The target is a transcription regulator TrmB N-terminal domain-containing protein.

Target sequence: MKGKRIHVADTLISLGLGRPVARTLAYLNTVYEATSYELGTVTGLPQPEVSIVMRQLKEHDWINEREEKKQGKGRPYKIYTLKVGFKDIITQLENQQRNAVEEVQARIKRLKELGK

Starting antibody Fv, with heavy (HC) and light (LC) chains each numbered sequentially: VH: EVKLHQSGAELVNPGASVKISCKAPGYTKTRLIIEWVKQRPGHGLEWIGEINFYEGETNYNEKFKDKATFTADTSSNTAYMQLSSLTSDDSAVYYCAKSLPRYWGQGTTVTVSS VL: DIELTQSPSSMYASLGERVTITCKASQDIDGAINWFQQKPGKSPKTLIYHFILLLDGVPSRFSGSGSGQDYSLIISSLEFEDMGIYYCLQGYYDPMTFGGGTKLELK

The two are predicted to dock like this:
């Protein structure tokens, strides 16, 4: 029996996401918000890898990022939230795959026309 | 620092229904899962289920699937749990909670008259 | 359903004493355990989430540890306000389940 986070991550991996990204999304799907430290702890990723993952998620426009400073002490730290629902992420992944297939088909059709 | 505020105590007759509210402050934007939990002396704590506040999706513990119904009103930032066909076994304190959960409401005591 | 077995069910400890409460899951829950305290007539107050992460505002004398199926809540130096019942919970598998509680009383 797989826990729900592992099952979600495996499904995302089967749709083409890298394992670190998929595991991070699976956790974010269960919480309202998370810090970089929390994400590293939950996923087992070193902080530099967490940063890389979060940059990728931000490029997809799937997360919001904010900085917060507790009680005026120390350096501000980053807090992340999902910007979109899990169903929306799946839909975007499906659309990306569909568009890639259509692009390949269009290039093949163009090559066939040039060969004539 | 988001606090959940629940509706007040209920004294109800057997066979009736009751609706408990759980208000989340308007800080939450896109992802809010509200958990519902039952606590009775001698029976510990039991998870009733959860609702995705903005998407409306529900996930019920099979034990409570015919007892509880979750709804959410995004315009008022309020989640609801309705308990139907009340019996003395439904007398308990009911909590809403969020984020894993990390944050709990103050609880709503439901007493079903014998 | 995942069973969470807390030990002990109750205990007495002195002020300043180190207290350890354990929670054993019937399956590996990958660190997905929370600890909360409940005082009589009050709502739960979360102390630790994901086995080791301290919630903001919780005193640093509280800590968590563990892996796999075995988890602990540790109070490094017991204070008077720490009396109450302590619970573990897991939300890794549906349904979410709770430990039976540990009642902590001062000697």
């Amino acid at each position: 029996m797989k826990g729900k986070r592992i099952h979600v991550a495996d499904t995302l991996i089967s749709l083409g996401l890298g394992r670190p990204v998929a595991r991070t999304l699976a956790y974010l799907n269960t919480v309202y918000e998370a810090t970089s430290y929390e994400l590293g702890t939950v996923t087992g990723l070193p902080q530099p890898e967490v940063s890389i993952v979060m940059r990728q998620l931000k490029e997809h426009d799937w997360i919001n990022e904010r900085e917060e400073k507790k009680q005026g002490k120390g350096r501000p730290y980053k807090i992340y939230t999902l910007k979109v629902g899990f169903k929306d992420i799946i839909t975007q992944l499906e659309n990306q795959q569909r568009n890639a297939v259509e692009e390949v088909q269009a290039r093949i059709k163009r090559l066939k026309e040039l060969g004539k | 620092e988001v606090k959940l505020h629940q509706s007040g105590a209920e004294l109800v007759n057997p066979g009736a229904s009751v609706k408990i509210s759980c208000k989340a402050p308007g800080y939450t934007k896109t992802r809010l899962i509200i958990e519902w939990v039952k606590q009775r002396p001698g029976h510990g704590l039991e998870w009733i289920g959860e609702i995705n506040f903005y998407e409306g999706e529900t996930n019920y513990n099979e034990k409570f699937k015919d007892k509880a119904t979750f709804t959410a009103d995004t315009s008022s930032n309020t989640a609801y749990m309705q308990l139907s066909s009340l019996t003395s076994d439904d007398s308990a304190v009911y909590y809403c909670a969020k984020s894993l959960p990390r944050y709990w409401g103050q609880g709503t005591t439901v007493t079903v008259s014998s | 359903d995942i069973e969470l077995t807390q030990s002990p069910s109750s205990m007495y400890a002195s002020l300043g004493e180190r207290v350890t409460i354990t929670c054993k899951a019937s399956q590996d829950i990958d660190g997905a355990i929370n600890w909360f305290q409940q005082k009589p007539g009050k709502s739960p107050k979360t102390l630790i989430y994901h086995f080791i992460l301290l919630l903001d505002g919780v005193p640093s004398r509280f800590s968590g540890s563990g892996s796999g199926q075995d988890y602990s809540l540790i109070i490094s130096s017991l204070e008077f306000e720490d009396m109450g019942i302590y619970y573990c919970l897991q939300g890794y598998y549906d349904p979410m389940t709770f430990g039976g509680g540990t009642k902590l009383e001062l000697k």

All structures and binding effects here are computed, not observed.

What's the binding verdict on glutamine in place of both HC Arg31 and LC Asp30, with phenylalanine in place of LC Tyr92?

Result: Indifferent, with no real change predicted, so the starting design remains the parent. HC Gln31 keeps arginine's hydrogen bond to the backbone of target Asn29, trading the side-chain bond for packing against target Leu82. LC Phe92 still rests on target Ile6, suggesting that the hydroxyl is dispensable.

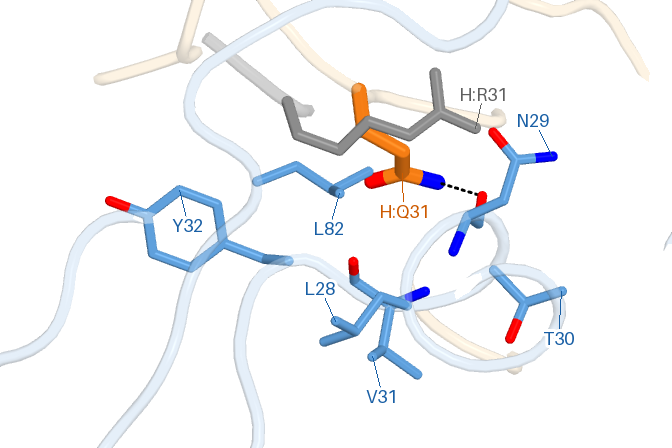
Glutamine (orange) in place of HC Arg31 (gray), near target Asn29 and Leu82 (blue). In every panel, a dashed line is a polar contact in that particular model; the text follows the consensus of the predictions, so the two can differ.

What are glutamine in place of HC Arg31, aspartate in place of HC Ser99 and asparagine in place of LC Gly91 likely to do to binding?

Result: They are predicted to enhance it, and this mutant becomes the parent. In CDR-H3, serine only grazes target Tyr32, whereas HC Asp99 hydrogen-bonds to its backbone and lies against target Val31. HC Gln31 holds target Asn29, while LC Asn91 loses glycine's backbone bond to target Lys4. A carboxylate suits a backbone amide, making aspartate a plausible contributor, though no edit is isolated.

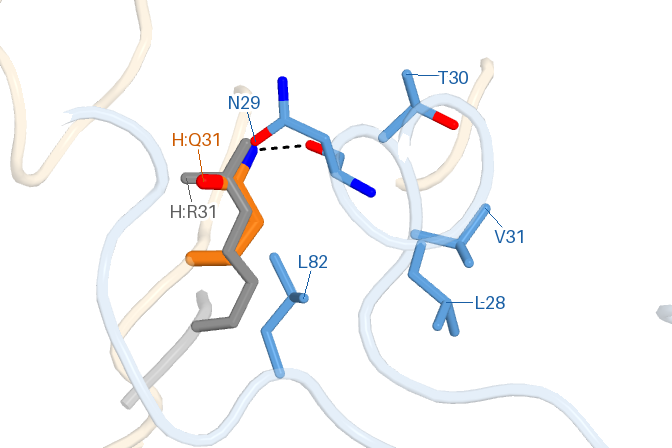
Glutamine in place of HC Arg31, near target Asn29, Val31 and Leu82.

Would a mutant with phenylalanine in place of LC Leu53, arginine in place of LC Asn91 and glutamine in place of LC Asp94 beat the parent?

Result: Probably not; it is predicted to fall short. LC Phe53 covers the same helical patch as leucine: target Tyr37, Glu38 and Thr41. LC Arg91 reaches target Thr30, but LC Gln94 drops a backbone bond to target Met1. The salt bridge from HC Arg102 to target Glu38 also disappears, which may explain the decline.

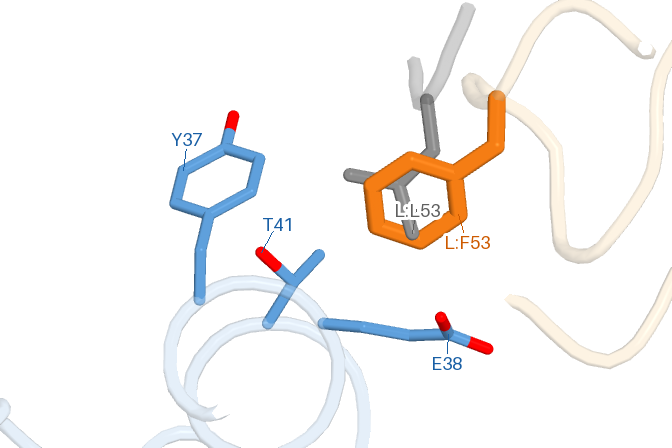
Phenylalanine in place of LC Leu53, beside target Tyr37, Glu38 and Thr41.

Is the binder worse than the parent with glycine in place of HC Arg102, methionine in place of LC Tyr92 and tryptophan in place of LC Tyr93?

Result: Yes, its predicted binding is far worse. Both new CDR-L3 residues meet target Ile6, although the backbone bond from LC position 92 to target Gly3 goes. Glycine has no side chain to pair with target Glu38, probably the larger loss.

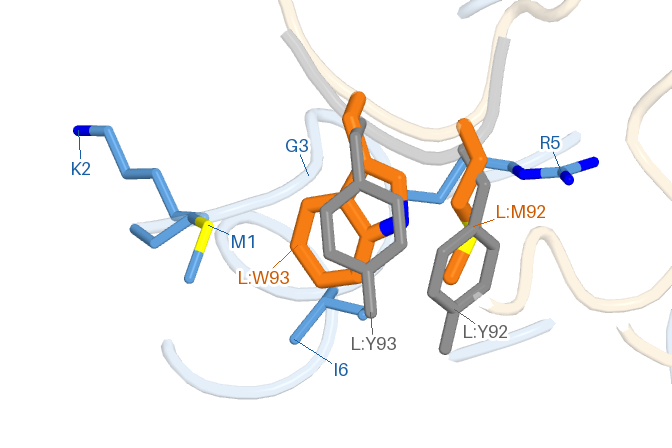
Methionine in place of LC Tyr92 and tryptophan in place of LC Tyr93, near target Lys2, Gly3 and Ile6.

Any binding penalty from leucine in place of HC Ile33, alanine in place of HC Lys98, serine in place of HC Arg102 and tryptophan in place of LC Tyr49?

Result: Yes, a large predicted penalty. HC Ser102 cannot form the salt bridge to target Glu38, and framework residue LC Trp49 hydrogen-bonds to target Tyr27 instead of Glu38. HC Leu33 settles against target Thr30, and HC Ala98 makes no lasting contact. Depriving the glutamate of polar partners seems costly.

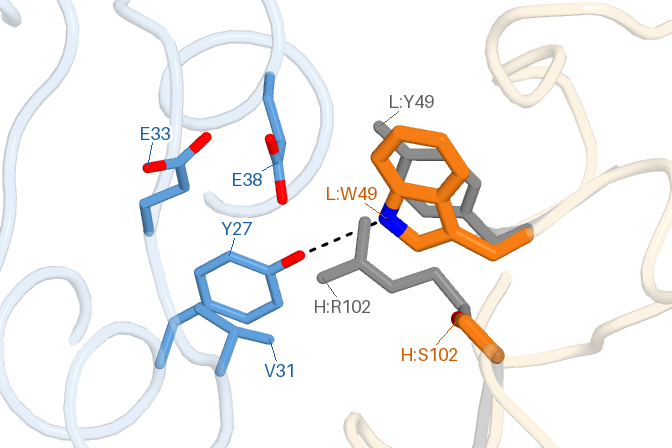
Tryptophan in place of LC Tyr49 and serine in place of HC Arg102, near target Tyr27 and Glu38.

Which way does binding move with aspartate in place of HC Thr28 and phenylalanine in place of LC Tyr92?

Result: Neither way, by prediction, so the parent stays. HC Asp28 merely brushes target Tyr32. LC Phe92 lets go of target Lys2 but retains the Gly3 backbone bond and Ile6 packing, neither of which needs a hydroxyl.

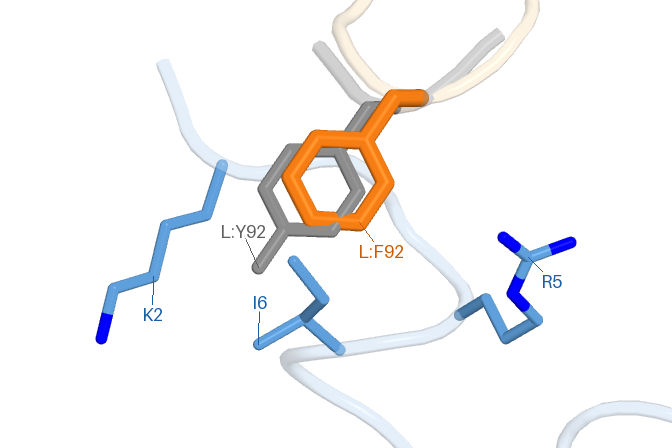
Phenylalanine in place of LC Tyr92, near target Lys2, Arg5 and Ile6.

What's the verdict on lysine in place of HC Tyr27, valine in place of HC Ile33 and phenylalanine in place of LC Tyr92?

Result: Indifferent, with computed binding about level and the parent retained. HC Lys27 largely gives up the ring's packing against target Tyr32, while HC Val33 meets target Thr30 and LC Phe92 keeps target Ile6. New CDR-H2 contacts with target Val84 and Gly85 may offset the loss.

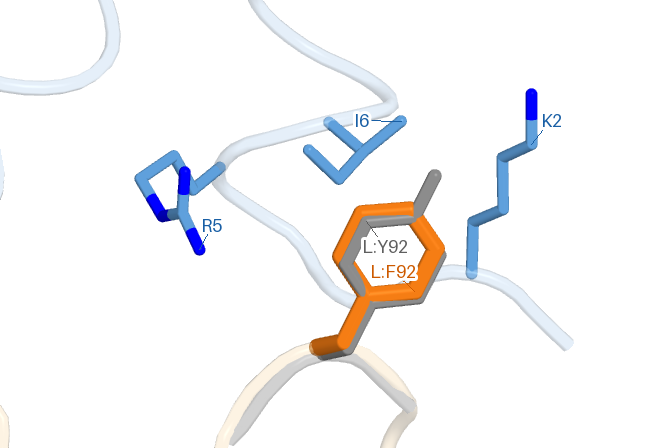
Phenylalanine in place of LC Tyr92, with target Lys2, Arg5 and Ile6.

What are lysine in place of HC Asn59 and proline in place of HC Arg102 likely to do to binding?

Result: They are expected to diminish it sharply. Proline removes the salt bridge to target Glu38, and HC Lys59 brings a positive charge close to target Lys4. Lost attraction and added repulsion could both contribute.

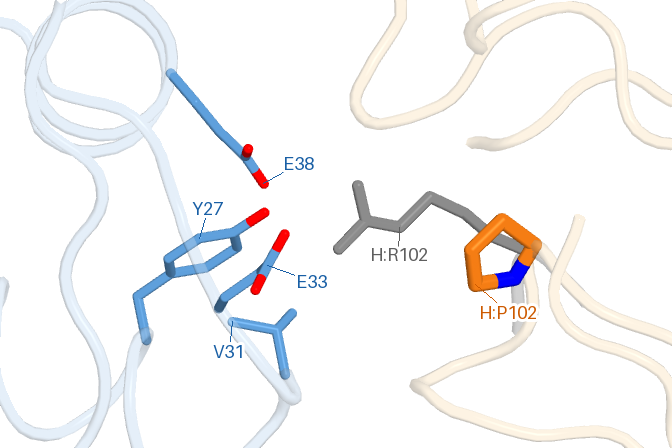
Proline in place of HC Arg102, near target Tyr27, Val31 and Glu38.

If built, would a mutant with aspartate in place of HC Lys29 and threonine in place of LC Leu53 beat the parent?

Result: Probably not; its modelled binding falls far short. Leucine spans target Tyr37, Glu38 and Thr41, whereas the smaller, more polar threonine scarcely reaches Thr41. HC Asp29 only skims target Tyr32, so lost CDR-L2 packing is the likelier cause.

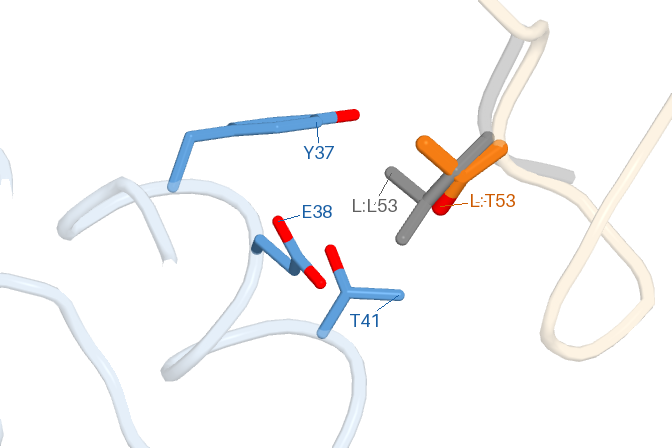
Threonine in place of LC Leu53, beside target Tyr37, Glu38 and Thr41.

Is the binder worse with tyrosine in place of HC Glu50, glutamine in place of HC Glu57, asparagine in place of HC Asp99 and phenylalanine in place of LC Leu53?

Result: Yes, it is predicted to bind worse. HC Gln57 loses the salt bridge to target Lys4, HC Asn99 loses the backbone bond to target Tyr32, and HC Tyr50 finds no steady partner. LC Phe53 preserves leucine's contacts, but LC Tyr49 leaves target Glu38. The blame may be shared.

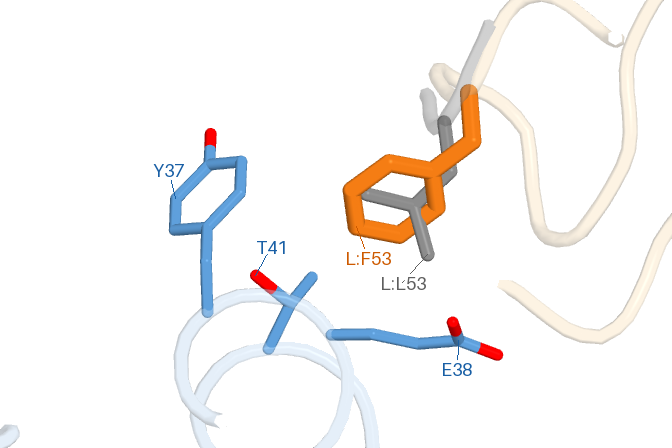
Phenylalanine in place of LC Leu53, with target Tyr37, Glu38 and Thr41.

Any penalty from alanine in place of HC Ile33 and tyrosine in place of LC Asp30?

Result: Yes, a heavy one is predicted. The old residues hardly contact the target and the new ones have no steady hold, so direct contacts explain little. HC Thr30 and HC Gln31 lose their backbone partners, target Leu82 and Asn29, hinting that bulk at HC position 33 supports CDR-H1.

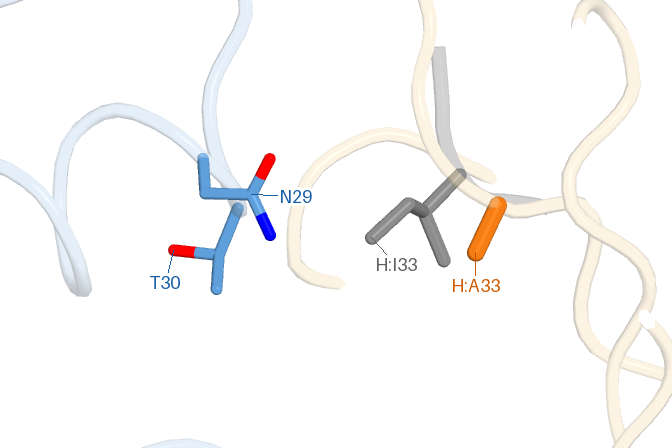
Alanine in place of HC Ile33, near target Asn29 and Thr30.

Which way does binding go with tyrosine in place of HC Asp99, asparagine in place of HC Arg102 and phenylalanine in place of LC Tyr93?

Result: Downward: predicted binding deteriorates. HC Tyr99 lies against target Val31 and Tyr32 without aspartate's hydrogen bond, and HC Asn102 abandons target Glu38. LC Phe93 still covers target Met1 and Lys2, which points to the lost polar links of CDR-H3.

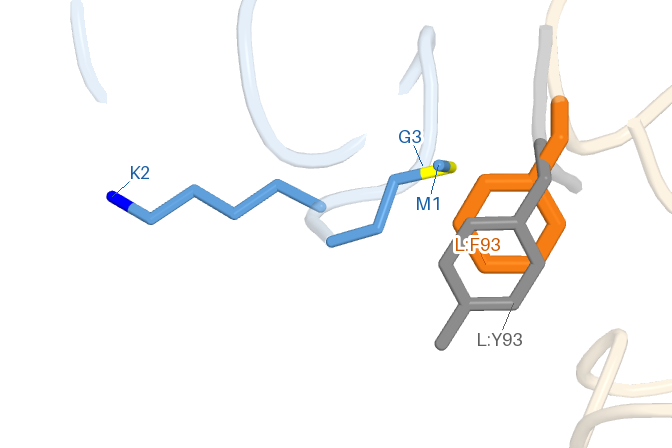
Phenylalanine in place of LC Tyr93, beside target Met1, Lys2 and Gly3.

What's the verdict on aspartate in place of both HC Thr28 and HC Glu57, serine in place of HC Lys29 and proline in place of HC Thr30?

Result: Favorable, with stronger predicted binding, and this mutant becomes the parent. HC Pro30 gives up threonine's hydrogen bond to the backbone of target Leu82 but spreads its ring along target Leu82 to Gly85. HC Ser29 takes over that bond and meets target Tyr32, where lysine had no steady contact. HC Asp57 moves the salt bridge from target Lys4 to Lys87, and HC Asp28 stays peripheral. A closer CDR-H1 fit plausibly drives the gain.

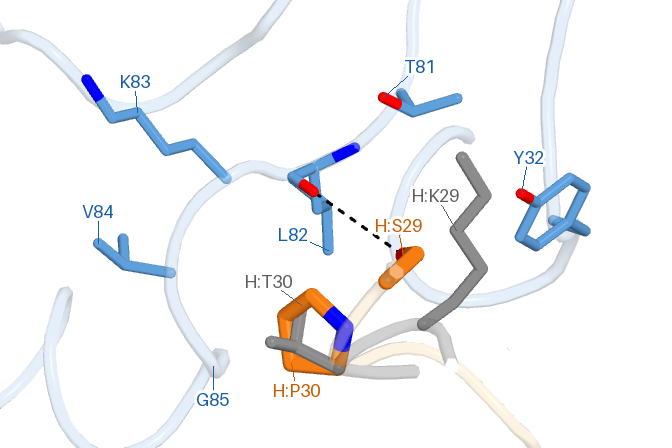
Proline in place of HC Thr30 and serine in place of HC Lys29, near target Tyr32 and Leu82 to Gly85.

What are methionine in place of HC Gln31, tryptophan in place of HC Asp99, tyrosine in place of HC Arg102 and glutamate in place of LC Asn91 likely to do to binding?

Result: They are predicted to diminish it greatly. The mutant cannot be placed reliably on the target, so its contacts are unknown. In the parent, these HC residues bond to the backbone of target Asn29 and Tyr32 and pair with Glu38, roles that bulky, less polar replacements probably cannot fill.

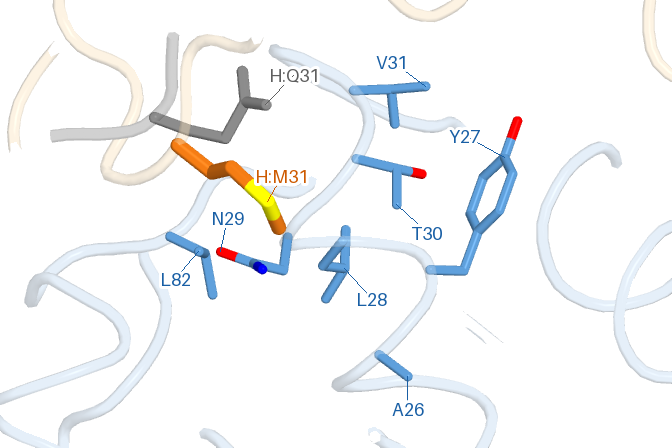
Methionine in place of HC Gln31, overlaid on the parent's pose near target Asn29, Val31 and Leu82.

Would a mutant with alanine in place of HC Pro101 and leucine in place of LC Tyr92 beat the parent?

Result: Most likely, yes; predicted binding improves and both edits are kept. LC Leu92 retains hydrophobic contact with target Ile6, without the backbone bond to Gly3, and LC Tyr93 joins it there. HC position 101 has no steady contact before or after, but HC Arg102 gains a hydrogen bond to target Tyr27. Removing proline may let the loop adjust, though either edit could be responsible.

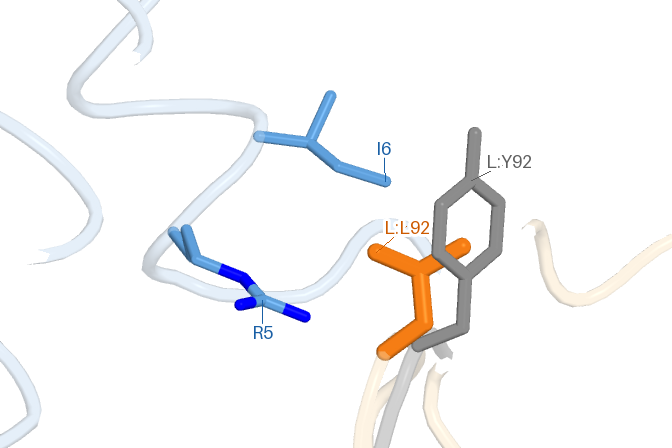
Leucine in place of LC Tyr92, near target Arg5 and Ile6.

This mutant is the best overall, with a confidently modelled interface and far better predicted binding than the start: VH: EVKLHQSGAELVNPGASVKISCKAPGYDSPQLIIEWVKQRPGHGLEWIGEINFYEGDTNYNEKFKDKATFTADTSSNTAYMQLSSLTSDDSAVYYCAKDLARYWGQGTTVTVSS VL: DIELTQSPSSMYASLGERVTITCKASQDIDGAINWFQQKPGKSPKTLIYHFILLLDGVPSRFSGSGSGQDYSLIISSLEFEDMGIYYCLQNLYDPMTFGGGTKLELK

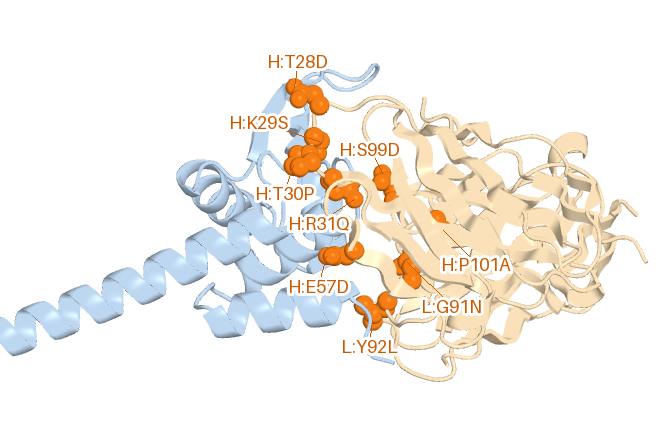
The final complex, with the target pale blue, the binder pale orange and side chains that differ from the start as orange spheres.

What does this target want from a binder?

The predictions favor arginine at HC 102 to pair with target Glu38, and leucine at LC 53 against the same helix. They favor aspartate at HC 99 and glutamine at HC 31 to bond with the backbone around target Asn29 and Tyr32. Serine at HC 29 and proline at HC 30 fit against target Tyr32 and Leu82 to Gly85, while aspartate at HC 57 meets target Lys87. Leucine at LC 92 and tyrosine at LC 93 cover the target's N-terminal stretch.

Because the edits come in groups, these preferences are inferences. The predictions most consistently discourage replacing HC Arg102, HC Asp99 or LC Leu53, and they also caution against trimming HC Ile33 to alanine or placing a positive charge beside target Lys4.